Mutating a minibinder against an HTH iclR-type domain-containing protein

Target sequence: MGRKKGFDERKIGKIVSVLAANPDGAWVRQIAKQAGYSPPTITHYVEGILAPLVEDTSLGTGKPLLRVIRLKPFVLEKLQEGKDLRHIMKILRLVGKIQ

Starting binder, the first template: SEEENAQEIVDELWDLFDKYQDAGGENAGKIIEELEEILEKVDRVIKIVERYAKEEDPEKAKLFLKALKKTKKELQELIEIHEELLEELEEQ

A model of the two together, with the target as the first chain:
């Protein structure tokens, strides 16, 4: 995972570890508690640098009732194969260019 | 309404997990009452999502039901821990 302004690689790793432990999805407050960061920090990472790695799903039309975050299936698969996040992000960038 | 409060109920539950994960047995009865109150709220959220599955988007609802039921199971396990602590204290 390359360096990006406003994002800490340690926090990235901990948040991704929580998501990997909850492949069916996790609540923002759950991720916050289990990773050891505040809910606004989780939202910042999920909506920022982690956005290409996750599926961020809300229930309801208009005002969201519930929100669950999970790793994209491809990301989870590669993590289970032992690939690190830098490798996974490189693959995702290459696939996005080729389509 | 309960629909408008669904995320708040889930958030409250995770705060209670943090509060009571490492609690001792001295207040087990009171803790059980509080956890059973949130369990009733969680069951109502599940029914809301089940209604959404029938009326709108069953695949999205399935995702939320799975997450809610996993969280409910964790809550039930925490209740059981405190029930065991209460029984041990009452047998002394």
């Amino acid at each position: 995972m390359g360096r990006k302004k406003g994002f800490d690689e340690r926090k990235i790793g901990k948040i991704v570890s929580v998501l990997a432990a909850n492949p069916d999805g996790a609540w923002v407050r759950q991720i916050a508690k289990q990773a050891g960061y505040s809910p606004p920090t989780i939202t910042h990472y999920v909506e920022g640098i982690l956005a290409p790695l996750v599926e961020d799903t809300s229930l309801g039309t208009g005002k969201p009732l519930l929100r669950v975050i999970r790793l994209k299936p491809f990301v989870l698969e590669k993590l289970q194969e032992g690939k690190d996040l830098r490798h996974i992000m490189k693959i995702l960038r290459l696939v996005g260019k080729i389509q | 309404s309960e629909e408008e409060n669904a995320q708040e109920i889930v958030d409250e539950l995770w705060d209670l997990f943090d509060k009571y994960q490492d609690a001792g047995g001295e207040n087990a009865g009171k803790i059980i009452e509080e956890l059973e109150e949130i369990l009733e709220k969680v069951d109502r959220v599940i029914k809301i999502v089940e209604r959404y599955a029938k009326e709108e988007d069953p695949e999205k609802a399935k995702l939320f039901l799975k997450a809610l039921k996993k969280t409910k199971k964790e809550l039930q396990e925490l209740i059981e821990i405190h029930e065991e602590l209460l029984e041990e204290l009452e047998e002394q």

All structures and binding effects here are computed predictions, not experimental findings.

Compared with the template, does the L63K/K66R mutant have improved predicted binding?

Result: No, it declines sharply. In the binder's third helix, Leu63 lies against target Thr57, Val68 and Arg70. Lysine keeps only Arg70, placing like charges together. Since binder Arg66 preserves the salt bridge to target Asp24, lost packing and repulsion at 63 are the likelier causes.

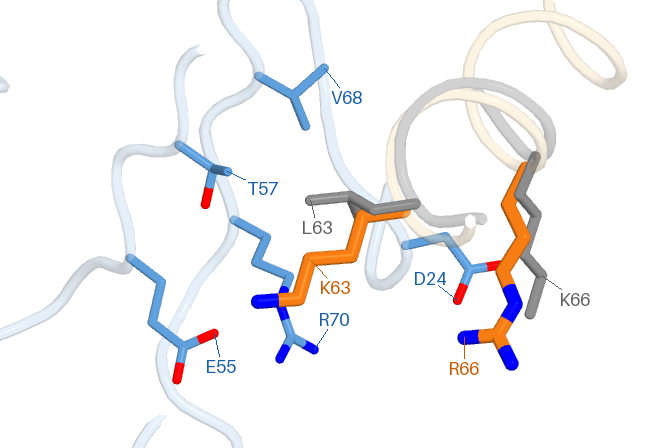
L63K and K66R near target Asp24, Thr57, Val68 and Arg70, with old side chains gray, new ones orange and target residues blue. Dashes in these pictures mark polar contacts in a single prediction; a bond that most other predictions lack is treated as absent in the text.

Does Y52R/A67L do anything to predicted binding?

Result: Not really, it is about neutral. Arginine at 52, in the binder's second helix, retains target Leu59 but loses Gly60. Leucine at 67 reaches beyond target Trp27 to Asp24, Gly25 and Val68, while binder Lys70 loses its hydrogen bond to target Asn22. Gains and losses may cancel, and the template stays.

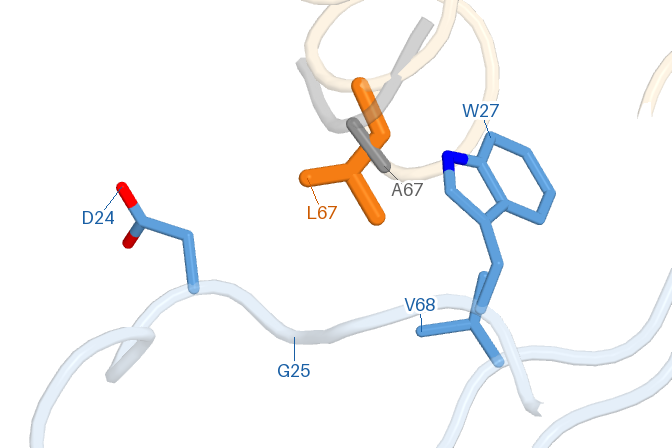
A67L with target Asp24, Gly25, Trp27 and Val68.

Does the Q7V/A67Y mutant lose or gain predicted affinity?

Result: It loses a great deal, and no reliable complex emerges. Gln7, in the binder's first helix, hydrogen-bonds to the backbone of target Arg67, which valine's side chain cannot do. Tyrosine may also be too bulky where binder Ala67 meets target Trp27. Either could be responsible.

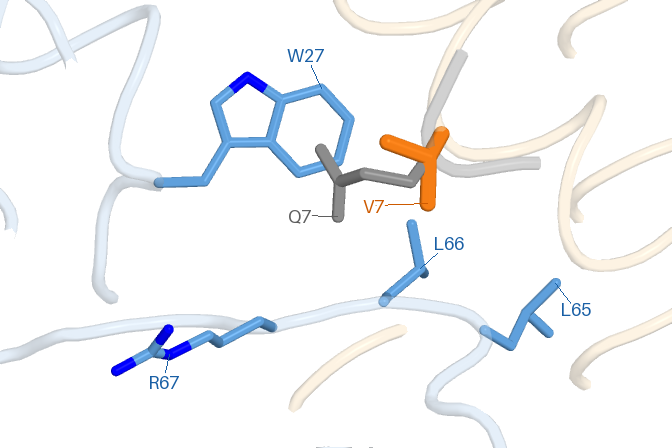
Q7V with target Trp27, Leu65, Leu66 and Arg67.

Does Q7D/F64W improve modelled complementarity at the interface?

Result: No, predicted binding worsens greatly, and the binder's placement becomes uncertain. Binder Phe64 nestles among target Trp27, Thr57 to Leu59 and Leu66 to Val68, where tryptophan may not fit. Aspartate at 7 is shorter than glutamine and lacks its hydrogen-bond donor.

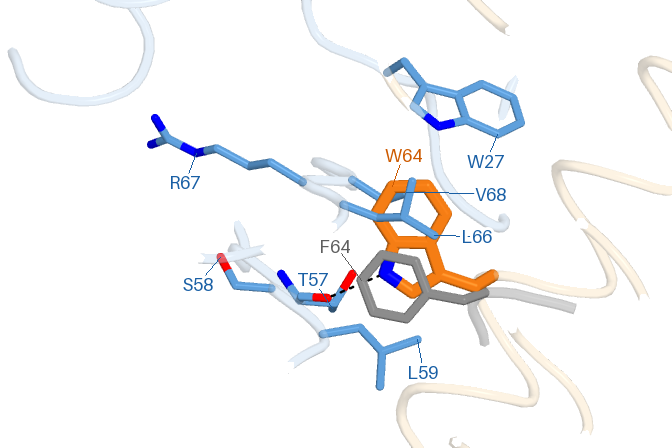
F64W amid target Trp27, Thr57 to Leu59 and Leu66 to Val68.

Does Q21E/A53Y confer improved predicted recognition of the target?

Result: Yes, recognition improves. Neither original residue makes a lasting contact. Now Glu21, in a binder loop, forms a salt bridge with target Lys33, which binder Phe17 also touches. Binder Tyr53 takes over from Tyr52 against target Leu59. Either the charge pair or the new packing could help, and this mutant becomes the template.

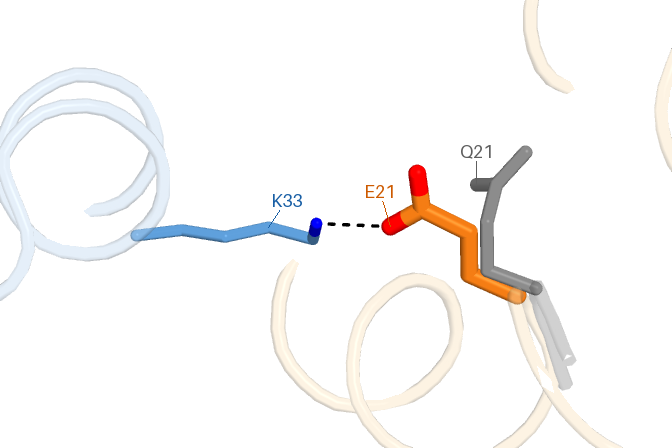
Q21E with target Lys33.

Against this new template, is predicted binding better with A67L/L68Q?

Result: No, it falls steeply. Binder Leu67 again spreads across target Asp24, Gly25, Trp27 and Val68. Gln68 still touches target Trp27, but offers that ring a polar amide in place of leucine's hydrocarbon. Because A67L appeared in a neutral mutant earlier, L68Q is the stronger suspect.

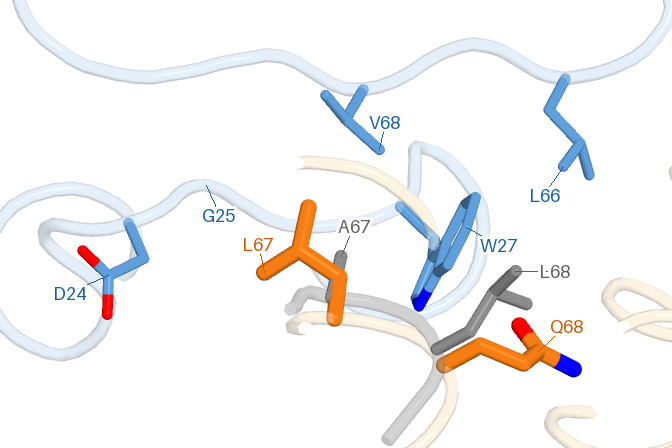
A67L and L68Q with target Asp24, Gly25, Trp27, Leu66 and Val68.

Does E3A/L63V have any effect on predicted binding?

Result: Yes, it weakens it greatly. Binder position 3 only grazes target Leu65, before and after. Valine at 63 touches target Val68 but gives up the template's contacts with Thr57 and Arg70, suggesting it is too short to span this patch. Binder Phe17 also leaves target Lys33.

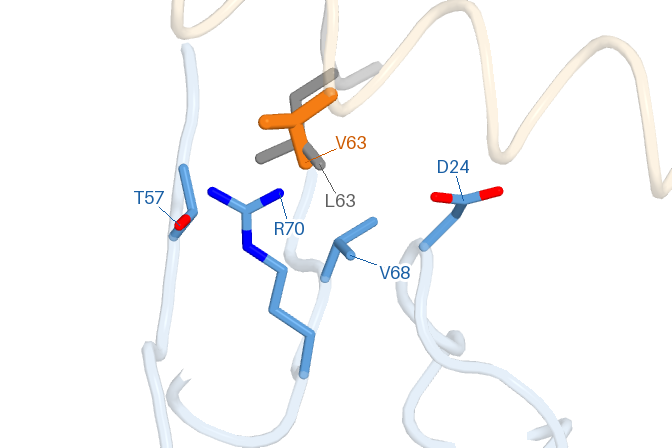
L63V with target Asp24, Thr57, Val68 and Arg70.

Is affinity expected to rise or fall with E3L/F17W?

Result: It falls a long way. Leu3, near the binder's N-terminus, finds target Leu59, and binder Trp17 rests against target Lys33 as phenylalanine did. However, binder Gln7 loses its backbone hydrogen bond to target Leu65. The first helix may have shifted, though these contacts do not clearly explain so large a drop.

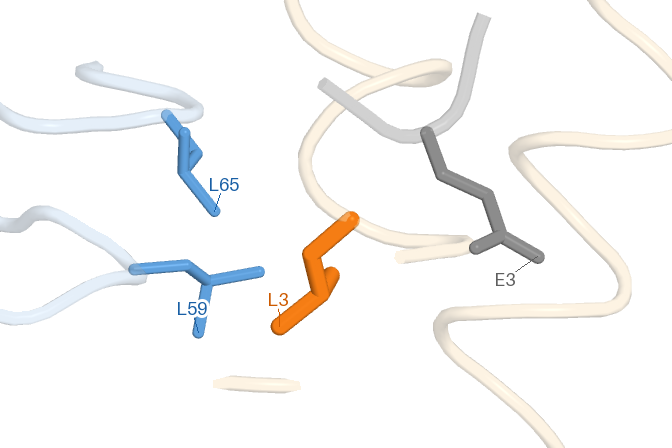
E3L with target Leu59 and Leu65.

Does A67L/L68Y give a better modelled fit to the target?

Result: No, predicted binding is far worse, with no dependable binding mode. Binder Ala67 and Leu68 both lie against target Trp27, and enlarging them together may crowd it. Taken with L68Q, this suggests that 68 prefers leucine's size and nonpolar character, although both mutants also carry A67L.

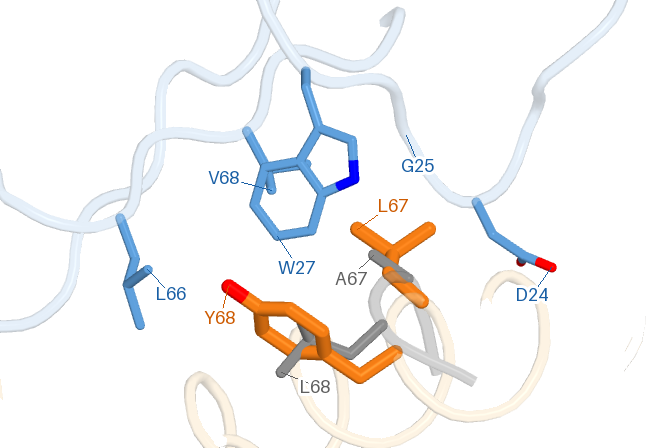
A67L and L68Y with target Asp24, Gly25, Trp27, Leu66 and Val68.

Is the L63Y/K66R mutant predicted to recognize the target better?

Result: No, recognition worsens considerably. Binder Tyr63 covers target Thr57, Val68 and Arg70, while binder Arg66 touches target Asp24 without the salt bridge. Losing that bridge may matter, but it survived in the similarly poor L63K/K66R. Neither mutant separates the arginine's effect from that of replacing Leu63.

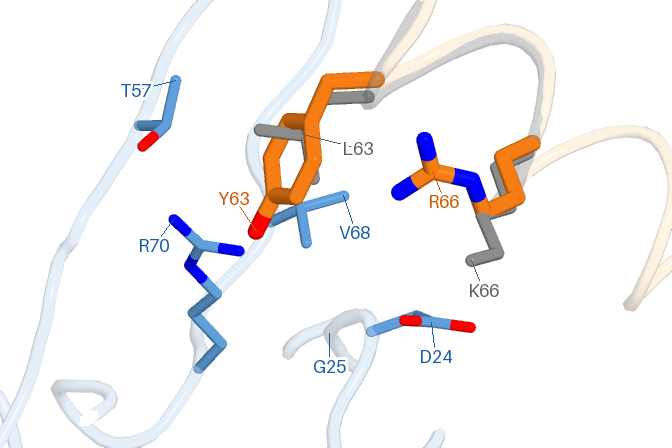
L63Y and K66R with target Asp24, Gly25, Thr57, Val68 and Arg70.

Compared with the template, does E83K/E91S improve predicted binding?

Result: No, binding is on a par. Both positions lie late in the binder's third helix and make no lasting target contact before or after, which probably explains why even a charge reversal is tolerated. Binder Leu63 regains target Val68, but the template stays.

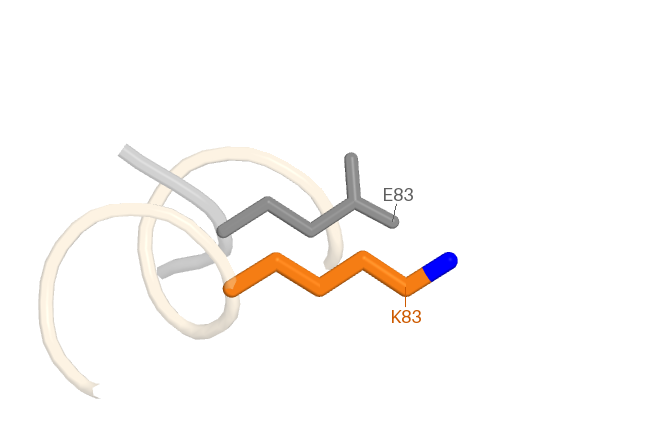
E83K, with no target residue close enough to be drawn.

Does E3A/V10Y change predicted binding at all?

Result: Yes, it weakens it severely, leaving no trustworthy complex. Binder Val10 sits against target Trp27, where a tyrosine ring may lack room. Binder Glu3 merely brushes target Leu65, but E3A has now appeared in two poor mutants and cannot be cleared.

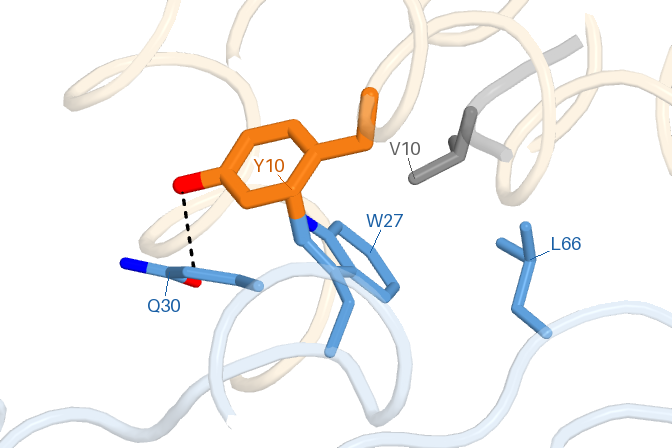
V10Y with target Trp27, Gln30 and Leu66.

Does the F17I/D18M mutant gain or lose predicted affinity?

Result: It loses affinity. Binder Phe17 and Asp18 both touch target Lys33. Isoleucine drops that contact, while methionine keeps it without a complementary charge. The lysine also parts from binder Trp14 and switches its salt bridge from Glu21 to Asp15, apparently a poorer arrangement.

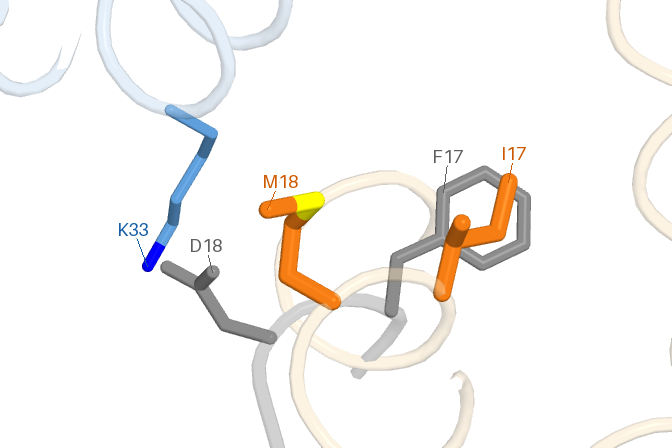
F17I and D18M with target Lys33.

Does A6V/D11Q improve complementarity in the modelled interface?

Result: No, predicted binding worsens drastically, and the binder has no convincing placement. Binder Ala6 tucks against target Leu65 and Leu66, where branched valine may be too large. Glutamine at 11 cannot keep aspartate's salt bridge to target Arg29. Their effects cannot be separated here.

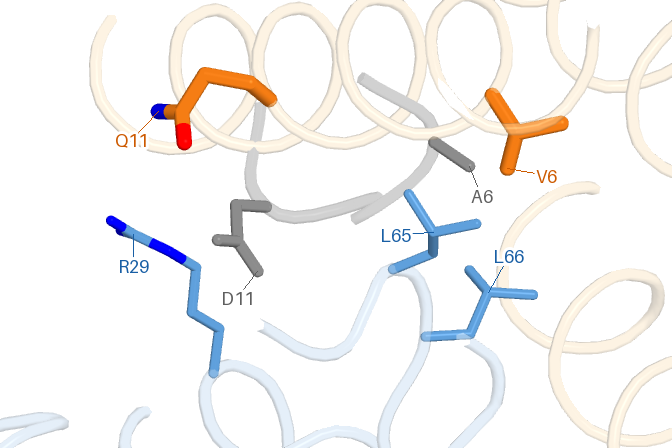
A6V and D11Q with target Arg29, Leu65 and Leu66.

Does D11N/E90L confer better predicted recognition?

Result: Yes, recognition improves, and this mutant becomes the template. Binder Asn11 touches target Arg29 without a salt bridge, so that bridge seems dispensable; binder Asp15 keeps its own and now also lies against the arginine. Binder Gln7 trades its backbone hydrogen bond to target Leu65 for close contact with Pro64 and Leu65. Position 90 makes no steady contact. Subtle reseating of the first helix may help, but neither mutation can be credited alone.

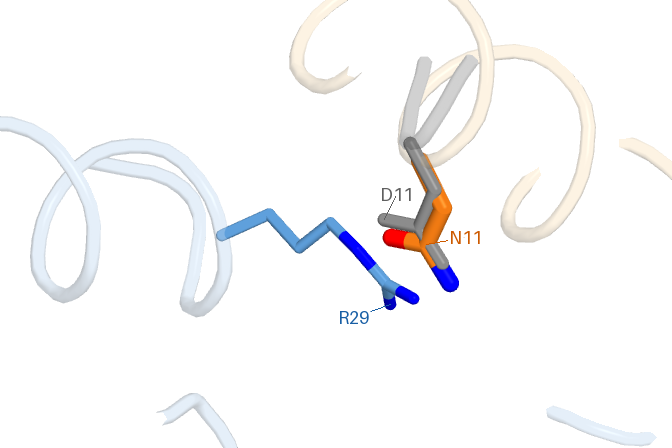
D11N with target Arg29.

Against this template, does Q7S/K66Y have improved predicted binding?

Result: No, it declines sharply. Binder Ser7 hydrogen-bonds to the backbone of target Leu65 but loses Pro64, Leu66 and the bond to Arg67. Binder Tyr66 replaces the salt bridge to target Asp24 with a hydrogen bond, and binder Asn11 leaves target Arg29. The new bonds seem poor substitutes for glutamine's reach and lysine's charge.

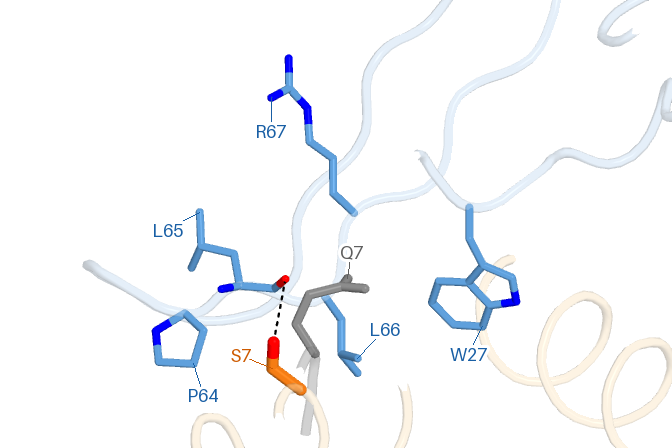
Q7S with target Trp27 and Pro64 to Arg67.

Does V10W/K60H do anything to predicted binding?

Result: Yes, it weakens it greatly, and the complex cannot be modelled with confidence. As with V10Y, a large ring at 10 may crowd target Trp27. Binder Lys60 runs along target Thr57 and Leu59 and hydrogen-bonds to the backbone of Ser58, which the shorter histidine may not reach.

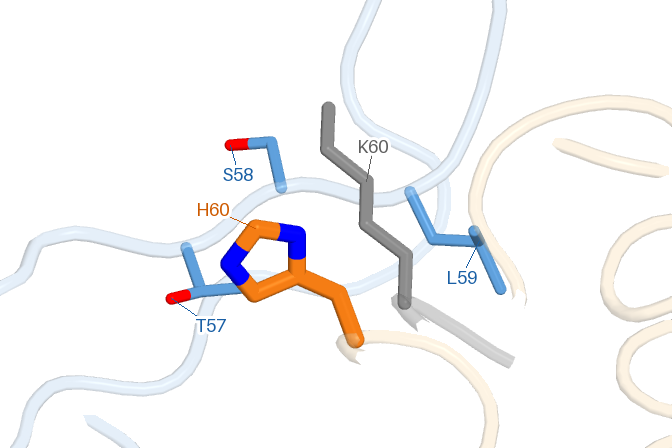
K60H with target Thr57, Ser58 and Leu59.

The best design carries D11N, Q21E, A53Y and E90L, and is predicted to bind far better than the starting binder, with a confidently modelled interface.

Final sequence: SEEENAQEIVNELWDLFDKYEDAGGENAGKIIEELEEILEKVDRVIKIVERYYKEEDPEKAKLFLKALKKTKKELQELIEIHEELLEELLEQ

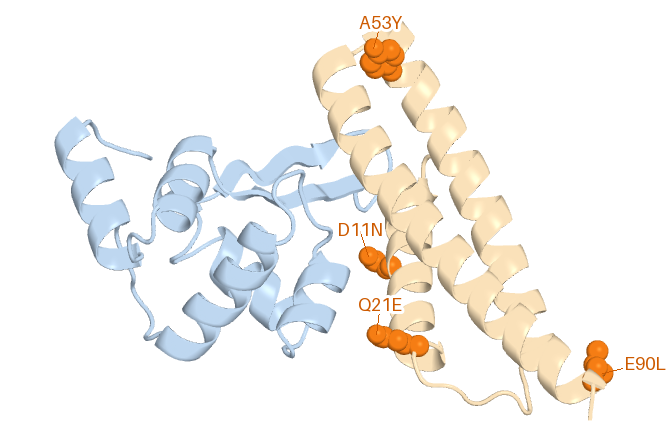
The final complex, with the target pale blue, the binder pale orange and side chains that differ from the start as orange spheres.

What does this target want from a binder?

The predictions favor a snug, largely nonpolar center, with binder Val10, Trp14, Ala67 and Leu68 around target Trp27, and binder Thr71 hydrogen-bonded to it. Alongside, binder Phe64 and Leu63 cover the target strands bearing Thr57 and Val68, and a small Ala6 meets target Leu66.

Around this center they favor long polar side chains, binder Gln7 and Lys60, that reach the target's backbone. They also favor complementary charges: binder Asp15 for target Arg29, Glu21 for Lys33, and Lys66 for Asp24. Neutral asparagine serves at binder position 11. Tyr53 and Leu90 are carried along, though neither steadily touches the target in the final model.

Mutations came in pairs, so individual blame remains an inference. Still, the predictions argue against larger rings at binder positions 10 and 64, shortening Gln7, replacing Leu63, Lys66 or Leu68, and placing a positive charge beside target Arg70.